Researcher: The target is a DUF6966 domain-containing protein from Mycobacterium avium complex.

Target sequence: MKDDAQMCTAESGNGNANTDNDLEVPADLLGVLDELIDKLPTFDTGTGCQRWVTWLARSRQRIARGDPHGIDELLSAYGGMGSFNDLELNDDLDRLRSRARQIARRTKRELDARDHE

Starting nanobody, numbered sequentially along its chain: QVQLVESGGGLVQAGDSLTLSCAASGRTSSLDEVGWFRQHPGKEREFVASIVLFIDVTYYADSVKGRFTISRDDVKNMVYLQMNSLKPEDTAVYYCAAALRFSPSTAASEYDYWGQGTQVTVSS

Predicted structure:
Amino acid sequence: MKDDAQMCTAESGNGNANTDNDLEVPADLLGVLDELIDKLPTFDTGTGCQRWVTWLARSRQRIARGDPHGIDELLSAYGGMGSFNDLELNDDLDRLRSRARQIARRTKRELDARDHE
Amino acid sequence: QVQLVESGGGLVQAGDSLTLSCAASGRTSSLDEVGWFRQHPGKEREFVASIVLFIDVTYYADSVKGRFTISRDDVKNMVYLQMNSLKPEDTAVYYCAAALRFSPSTAASEYDYWGQGTQVTVSS
């Protein structure tokens, strides 16, 4: 809602939002996240899983806008006790979860390399 | 820099309905989520319901699902908890709470701002 209002303001055609912390948008990551967001709610209707779907959706939204904080947000889902990694998933969803982490880690390394140099 | 004020509590009979209101003021545009907790005597606060402001999604504790409805009015900066089919076990102090950052957890520690609480008492 706040993000949508921000995007809807003047100059919000939003081609401009890429100046501060430019992220070249990883289309492969967005595709994997779309599959997770689509399939997880059908697989597990519990509140815990549903709240993780909300987390993924926000991260996807930020990544799609070129905001590199979306990558950091997504990766934080994979750490610690009670994390997204602790959900018991079927084989297909587990592969998607692992692939999303892989792509996000690669993207993070590329971002970190640009910032240092 | 957000203040929350609850209202609408009171004494009702089992089976009755009651609506709680939460008036938010201050820098409310910074909030990700607003919700309701309740505290039974001698117990810790427990999650009741919430609304996630950036995608307009609601969550409910299992014990209230189907009976309670959370909603909001962005113009008035109000969040409501409609409580139907009230039971004696719903007796508690109800708190409005708000979070700056959405969390996958509904633990009370994830919420940054709290109201003063309003008593709801359901007699049999």

Modeller: All structures and binding outcomes here are computed predictions, not experimental measurements.

Researcher: The first round mutates the nanobody's Val57 to Arg and Tyr59 to Ile, both in CDR2. What happens?

Modeller: Predicted binding is improved, and both mutations are kept. Val57 has no lasting contact, whereas the longer Arg lies against target Thr54 and Ala57. Ile59 gives up the tyrosine's hydrogen bonds to target Gln50 and Thr54 but still rests against Gln50 and Arg51. The framework also joins in: Phe47 meets target Thr47, the Tyr60 backbone hydrogen-bonds to target Gln50, and Lys65 to the backbone of target Thr45. That broader footprint may outweigh the losses.

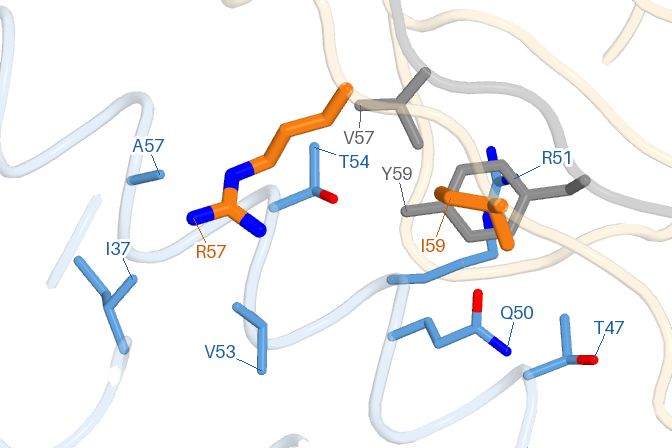
Val57 to Arg and Tyr59 to Ile near target Gln50, Arg51, Thr54 and Ala57, with old side chains gray, new ones orange and target residues blue. In every panel, a dashed line is a polar contact in that particular model; only those that persist from model to model count as bonds in the text.

Researcher: What about Ile55 to Ser in CDR2, with Tyr111 to Phe in CDR3?

Modeller: Predicted binding is essentially unchanged, so neither is adopted. The small Ser loses the isoleucine's contact with target Ala57, and Phe lacks the hydroxyl that hydrogen-bonds to target Arg51. New contacts may compensate, including a hydrogen bond from the binder's Ser105 backbone to that arginine.

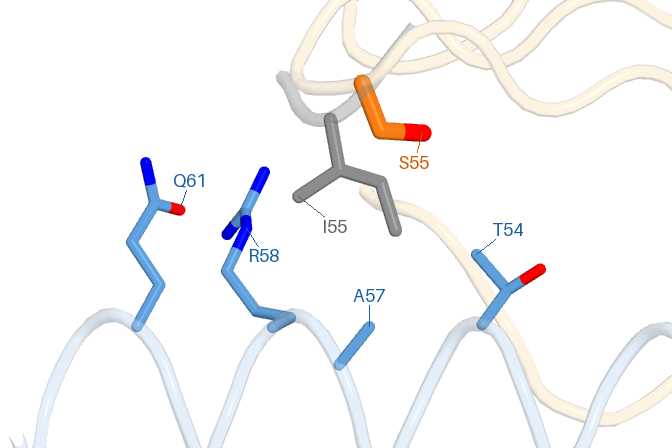
Ile55 to Ser beside target Thr54, Ala57, Arg58 and Gln61.

Researcher: And Asp32 to Glu in CDR1, with Thr106 to Pro in CDR3?

Modeller: Predicted affinity rises, and both carry forward. Glu32 preserves the salt bridge to target Arg58 with a longer side chain. Pro106 keeps the threonine's contact with target Arg51 and adds target Thr47. Proline may also stiffen the loop, though either mutation could account for the gain.

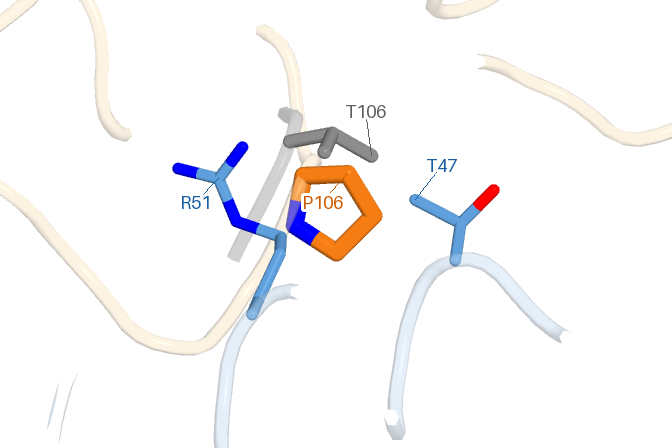
Thr106 to Pro beside target Thr47 and Arg51.

Researcher: Next come Asp56 to Gly in CDR2, and Ser105 to Tyr and Ser109 to Leu in CDR3.

Modeller: These are predicted to strengthen binding and join the best design so far. Ser105 only grazes target Arg51, but the large Tyr ring reaches target Trp52 and the loop residues Gly82 and Ser83. Leu109 newly brushes Arg51, and position 56 stays out of contact. The binder's Ile59 gains target Thr47, while Pro106 loses its contacts. The added aromatic surface is a plausible cause, but it is not tested alone.

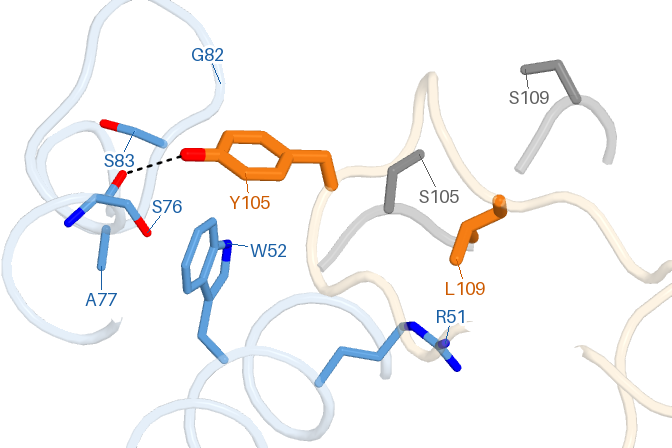
Ser105 to Tyr and Ser109 to Leu near target Arg51, Trp52, Gly82 and Ser83.

Researcher: How do Phe54 to Glu in CDR2 and Phe102 to Gln in CDR3 fare?

Modeller: Predicted affinity falls sharply, and the model cannot place the nanobody reliably. In the best design so far, Phe54 leans on target Arg58, and Phe102 covers the helical patch of target Arg51, Thr54 and Trp55. Flexible polar side chains probably cannot replace those broad rings, even with Glu offering an opposite charge to Arg58.

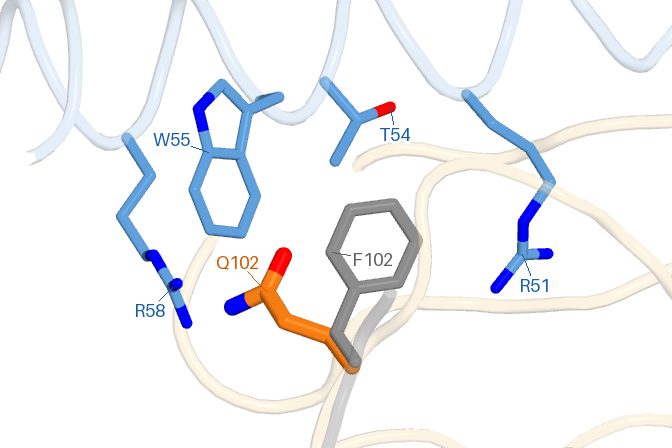
Phe102 to Gln, overlaid on the earlier pose, with target Arg51, Thr54, Trp55 and Arg58.

Researcher: Within CDR2, what do Ile55 to Thr, Arg57 to Lys and Ile59 back to Tyr do?

Modeller: The variant is much less likely to bind, by the model, and its position is uncertain. Beforehand, Ile55 touches target Ala57 and Gln61, Arg57 touches target Thr54, and Ile59 spans target Thr47, Gln50 and Arg51. Since the starting design accommodates Tyr59 and an earlier round tolerates Ser55, the combination or the altered surroundings may be responsible.

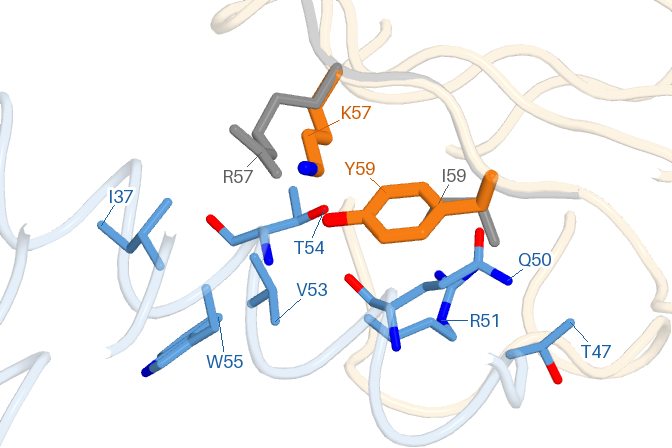
Ile59 to Tyr and Arg57 to Lys, overlaid on the earlier pose, with target Thr47, Gln50, Arg51 and Thr54.

Researcher: What about Phe102 to Tyr and Ser103 to His, neighbors in CDR3?

Modeller: They are predicted to destabilize the complex severely. Yet Tyr102 keeps the phenylalanine's contacts and adds a hydrogen bond to the backbone of target Arg51, while His103 retains the serine's backbone hydrogen bond to that residue. The binder's Tyr105 lets go of target Ser83, but the contacts do not explain so large a drop.

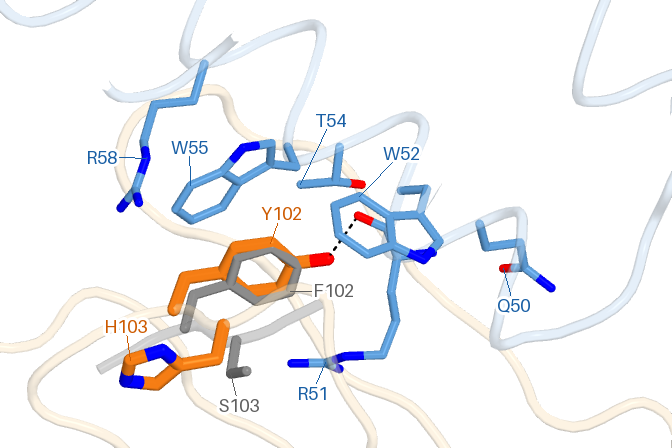
Phe102 to Tyr and Ser103 to His beside target Arg51, Thr54 and Trp55.

Researcher: Suppose we mutate Glu32 to Tyr and Pro106 to Asp.

Modeller: Predicted binding is greatly reduced, with no dependable arrangement of the two proteins. Neutral Tyr cannot make the glutamate's salt bridge to target Arg58. Pro106 has no lasting contact by this stage, but replacing it could loosen CDR3.

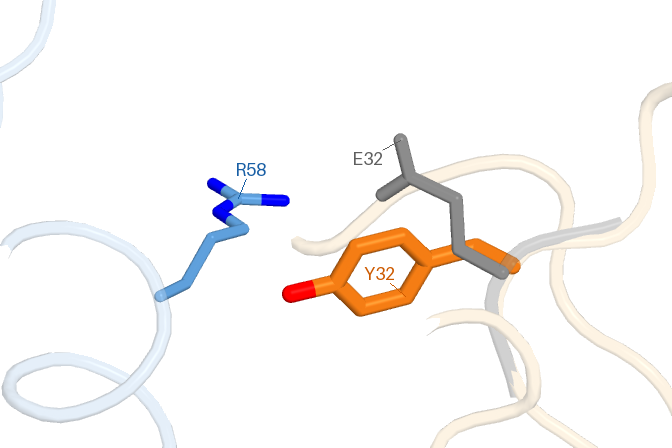
Glu32 to Tyr, overlaid on the earlier pose, with target Arg58.

Researcher: And Ile59 to Leu with Leu109 to Asp?

Modeller: This pair is predicted to weaken binding substantially. Leu59 still meets target Gln50 and Arg51 but misses Thr47. Asp109 loses the leucine's light touch on Arg51 and forms no salt bridge. The binder's Tyr105 leaves target Gly82 and Ser83, while contacts grow around target Arg58 and Arg62, suggesting a shift to a less favorable fit.

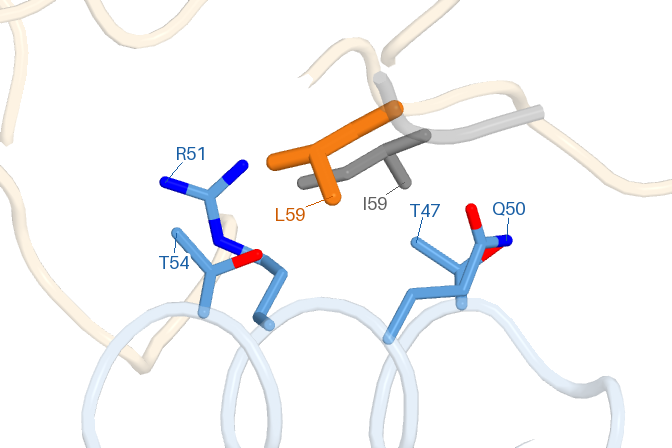
Ile59 to Leu beside target Thr47, Gln50, Arg51 and Thr54.

Researcher: What follows from Glu32 to Ser, with Thr58 to Asp in CDR2?

Modeller: Predicted affinity falls. The short, uncharged Ser loses the salt bridge to target Arg58, while the binder's position 58 only skims target Gln50 either way. Other contacts come and go, but the missing charge pair is a likely cause, consistent with the result for Tyr32.

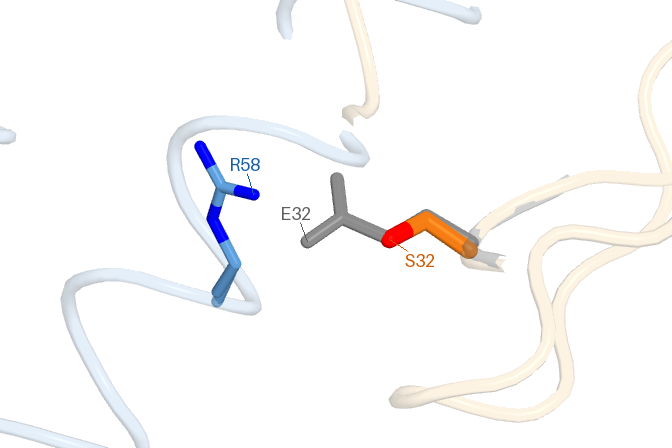
Glu32 to Ser beside target Arg58.

Researcher: Back in CDR3, how about Ser103 to Leu and Tyr105 to Arg?

Modeller: By the model, this nanobody is far less likely to bind, and its placement is unresolved. Ser103 hydrogen-bonds to target Arg51 through its backbone, so Leu could in principle do likewise, but its bulk may crowd the loop. Arg105 replaces the ring lying against target Trp52, Gly82 and Ser83, and brings positive charge near Arg51.

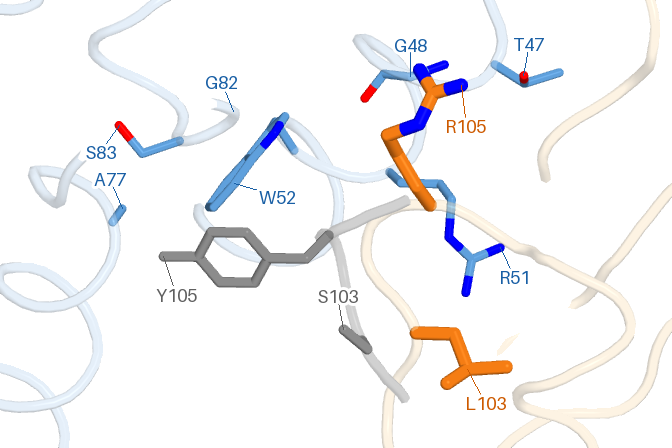
Ser103 to Leu and Tyr105 to Arg, overlaid on the earlier pose, with target Arg51, Trp52, Gly82 and Ser83.

Researcher: What about Glu33 to Gln in CDR1, with Ser50 to Ala and Arg57 to Asp in CDR2?

Modeller: Predicted binding is drastically reduced, and no trustworthy complex emerges. Gln resembles Glu in shape but lacks the charge for its salt bridge to target Arg51. Ser50 has only a glancing contact with that arginine, while Asp57 may be too short to lie against target Thr54 as Arg does. Their individual effects cannot be separated.

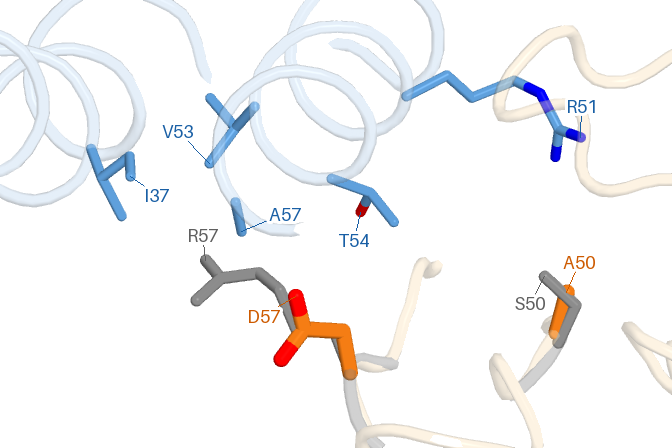
Ser50 to Ala and Arg57 to Asp, overlaid on the earlier pose, with target Arg51, Thr54 and Ala57.

Researcher: And Ile55 to Lys with Phe102 to Asp?

Modeller: Predicted affinity drops steeply, leaving the binding geometry in doubt. Lys replaces the hydrophobic contact with target Ala57 and Gln61, putting positive charge near target Arg58. Asp removes the ring covering target Arg51, Thr54 and Trp55, and burying a charge there is probably costly.

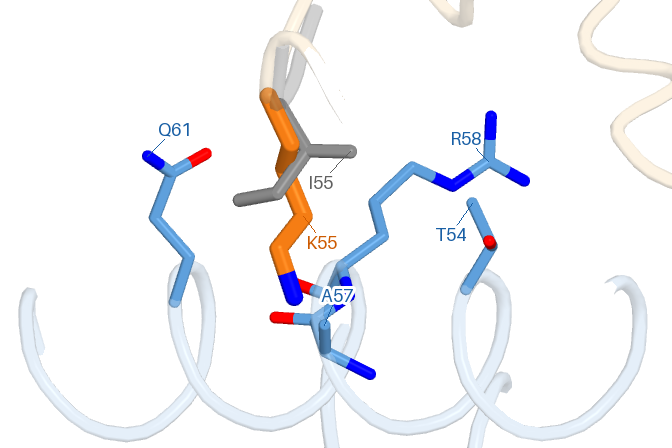
Ile55 to Lys, overlaid on the earlier pose, with target Thr54, Ala57, Arg58 and Gln61.

Researcher: What happens with Ile59 to Ala and Leu109 to Gly?

Modeller: The complex is predicted to be strongly destabilized, and the model settles on no reliable fit. Ala is probably too small to span target Thr47, Gln50 and Arg51 as Ile does. Gly removes the leucine's faint contact with Arg51 and may make CDR3 floppier.

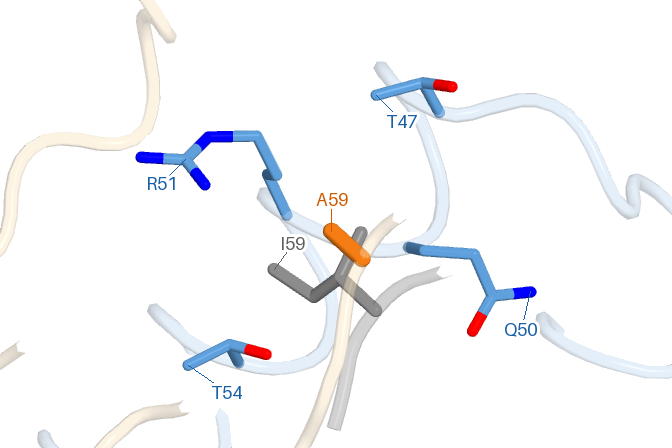
Ile59 to Ala beside target Thr47, Gln50, Arg51 and Thr54.

Researcher: How about Glu33 to Gly, with Val52 to Ile in CDR2?

Modeller: Binding is predicted to be much weaker, with the nanobody's position unclear. As with Gln33, the salt bridge to target Arg51 is no longer possible. Val52 already sits against target Thr54, so the larger Ile might also crowd that spot.

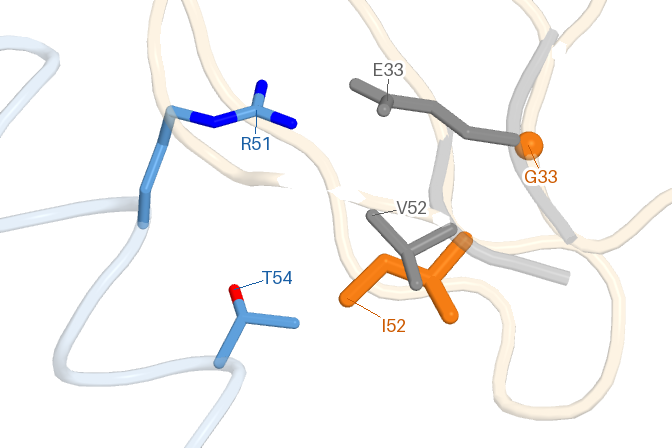
Glu33 to Gly and Val52 to Ile, overlaid on the earlier pose, with target Arg51 and Thr54.

Researcher: And Ile59 to Leu, this time with Phe102 to Arg?

Modeller: The model rates this variant far less likely to bind and cannot orient it with confidence. Leu alters the branching of the side chain that meets target Thr47, Gln50 and Arg51. Arg102 substitutes a positive charge for the ring on target Arg51, Thr54 and Trp55, where repulsion from Arg51 and Arg58 is plausible.

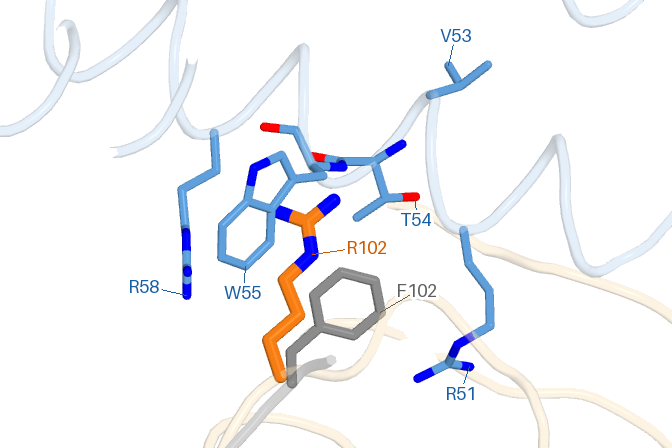
Phe102 to Arg, overlaid on the earlier pose, with target Arg51, Thr54, Trp55 and Arg58.

Researcher: What do Phe54 to Gly and, in CDR3, Pro104 to Ile do?

Modeller: Predicted binding is reduced. Gly54 loses the ring's contact with target Arg58 and merely brushes target Gln61. Ile104 keeps the proline's contacts with target Trp52 and Trp55 and adds a backbone hydrogen bond to target Arg51. However, the neighboring Tyr105 loses target Trp52 and Gly82, so the proline may help position it.

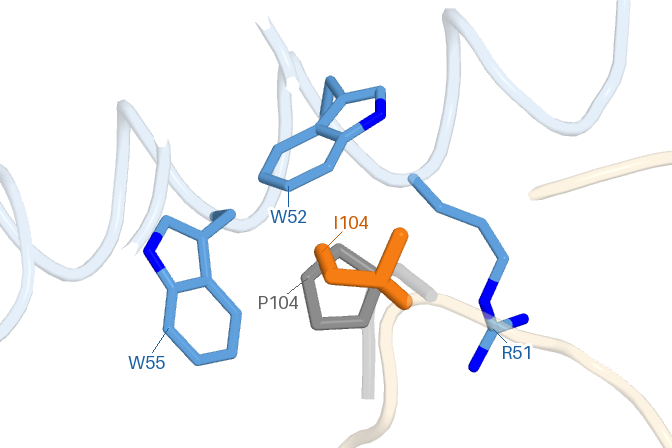
Pro104 to Ile beside target Arg51, Trp52 and Trp55.

Researcher: What about Glu110 to Lys and Tyr111 to Phe, both in CDR3?

Modeller: Predicted affinity rises, and both are kept. Position 110 has no lasting target contact before or after, and Phe111 gives up what is now only a slight touch on target Arg51. The contacts do not explain the gain.

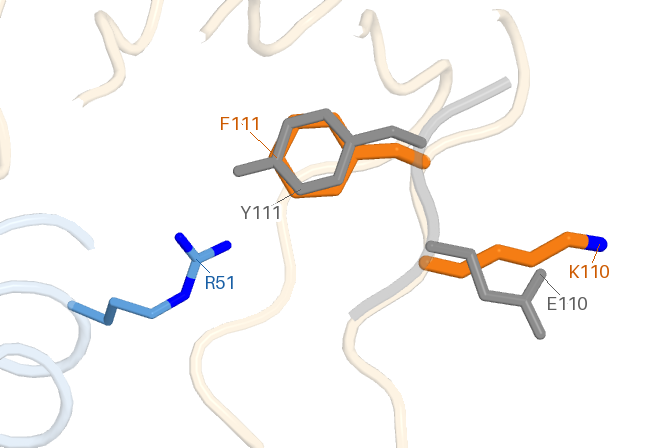
Glu110 to Lys and Tyr111 to Phe with target Arg51.

Researcher: Which design is best overall?

Modeller: That last one, combining the mutations of rounds 1, 3, 4 and 18. Its predicted binding is greatly improved over the start, and its interface is modelled with confidence.

Final sequence: QVQLVESGGGLVQAGDSLTLSCAASGRTSSLEEVGWFRQHPGKEREFVASIVLFIGRTIYADSVKGRFTISRDDVKNMVYLQMNSLKPEDTAVYYCAAALRFSPYPAALKFDYWGQGTQVTVSS

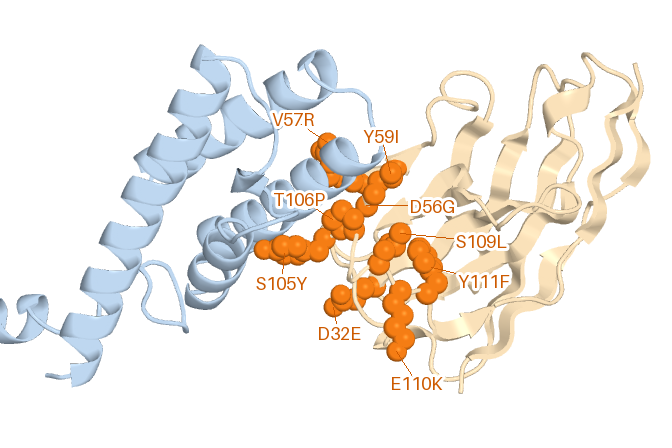
The whole final complex, with the target pale blue, the binder pale orange and side chains that differ from the start as orange spheres.

Researcher: So what does this target want from a binder?

Modeller: The predictions favor acidic side chains at binder positions 32 and 33, paired with target Arg58 and Arg51, alongside hydrophobic cover for the helical face. Phe102 and Pro104 supply that cover around target Arg51, Trp52, Thr54 and Trp55. A small Ser sits between them, bonding to Arg51 through its backbone, and aromatic Tyr105 extends to target Gly82, Ser83 and the Ser76 backbone.

In CDR2, they favor Val52 and long Arg57 against target Thr54, Phe54 against target Arg58 and Gln61, and branched Ile59 across target Thr47, Gln50 and Arg51. Framework residues Phe47, Tyr60 and Lys65 extend the interface toward target Thr45.

The predictions argue against removing either acid, putting polar or charged groups at 102, enlarging 103, losing the rings at 54 or 105, or replacing Ile59 with Leu or Ala. Every round combines mutations, so these preferences remain inferences from the pattern.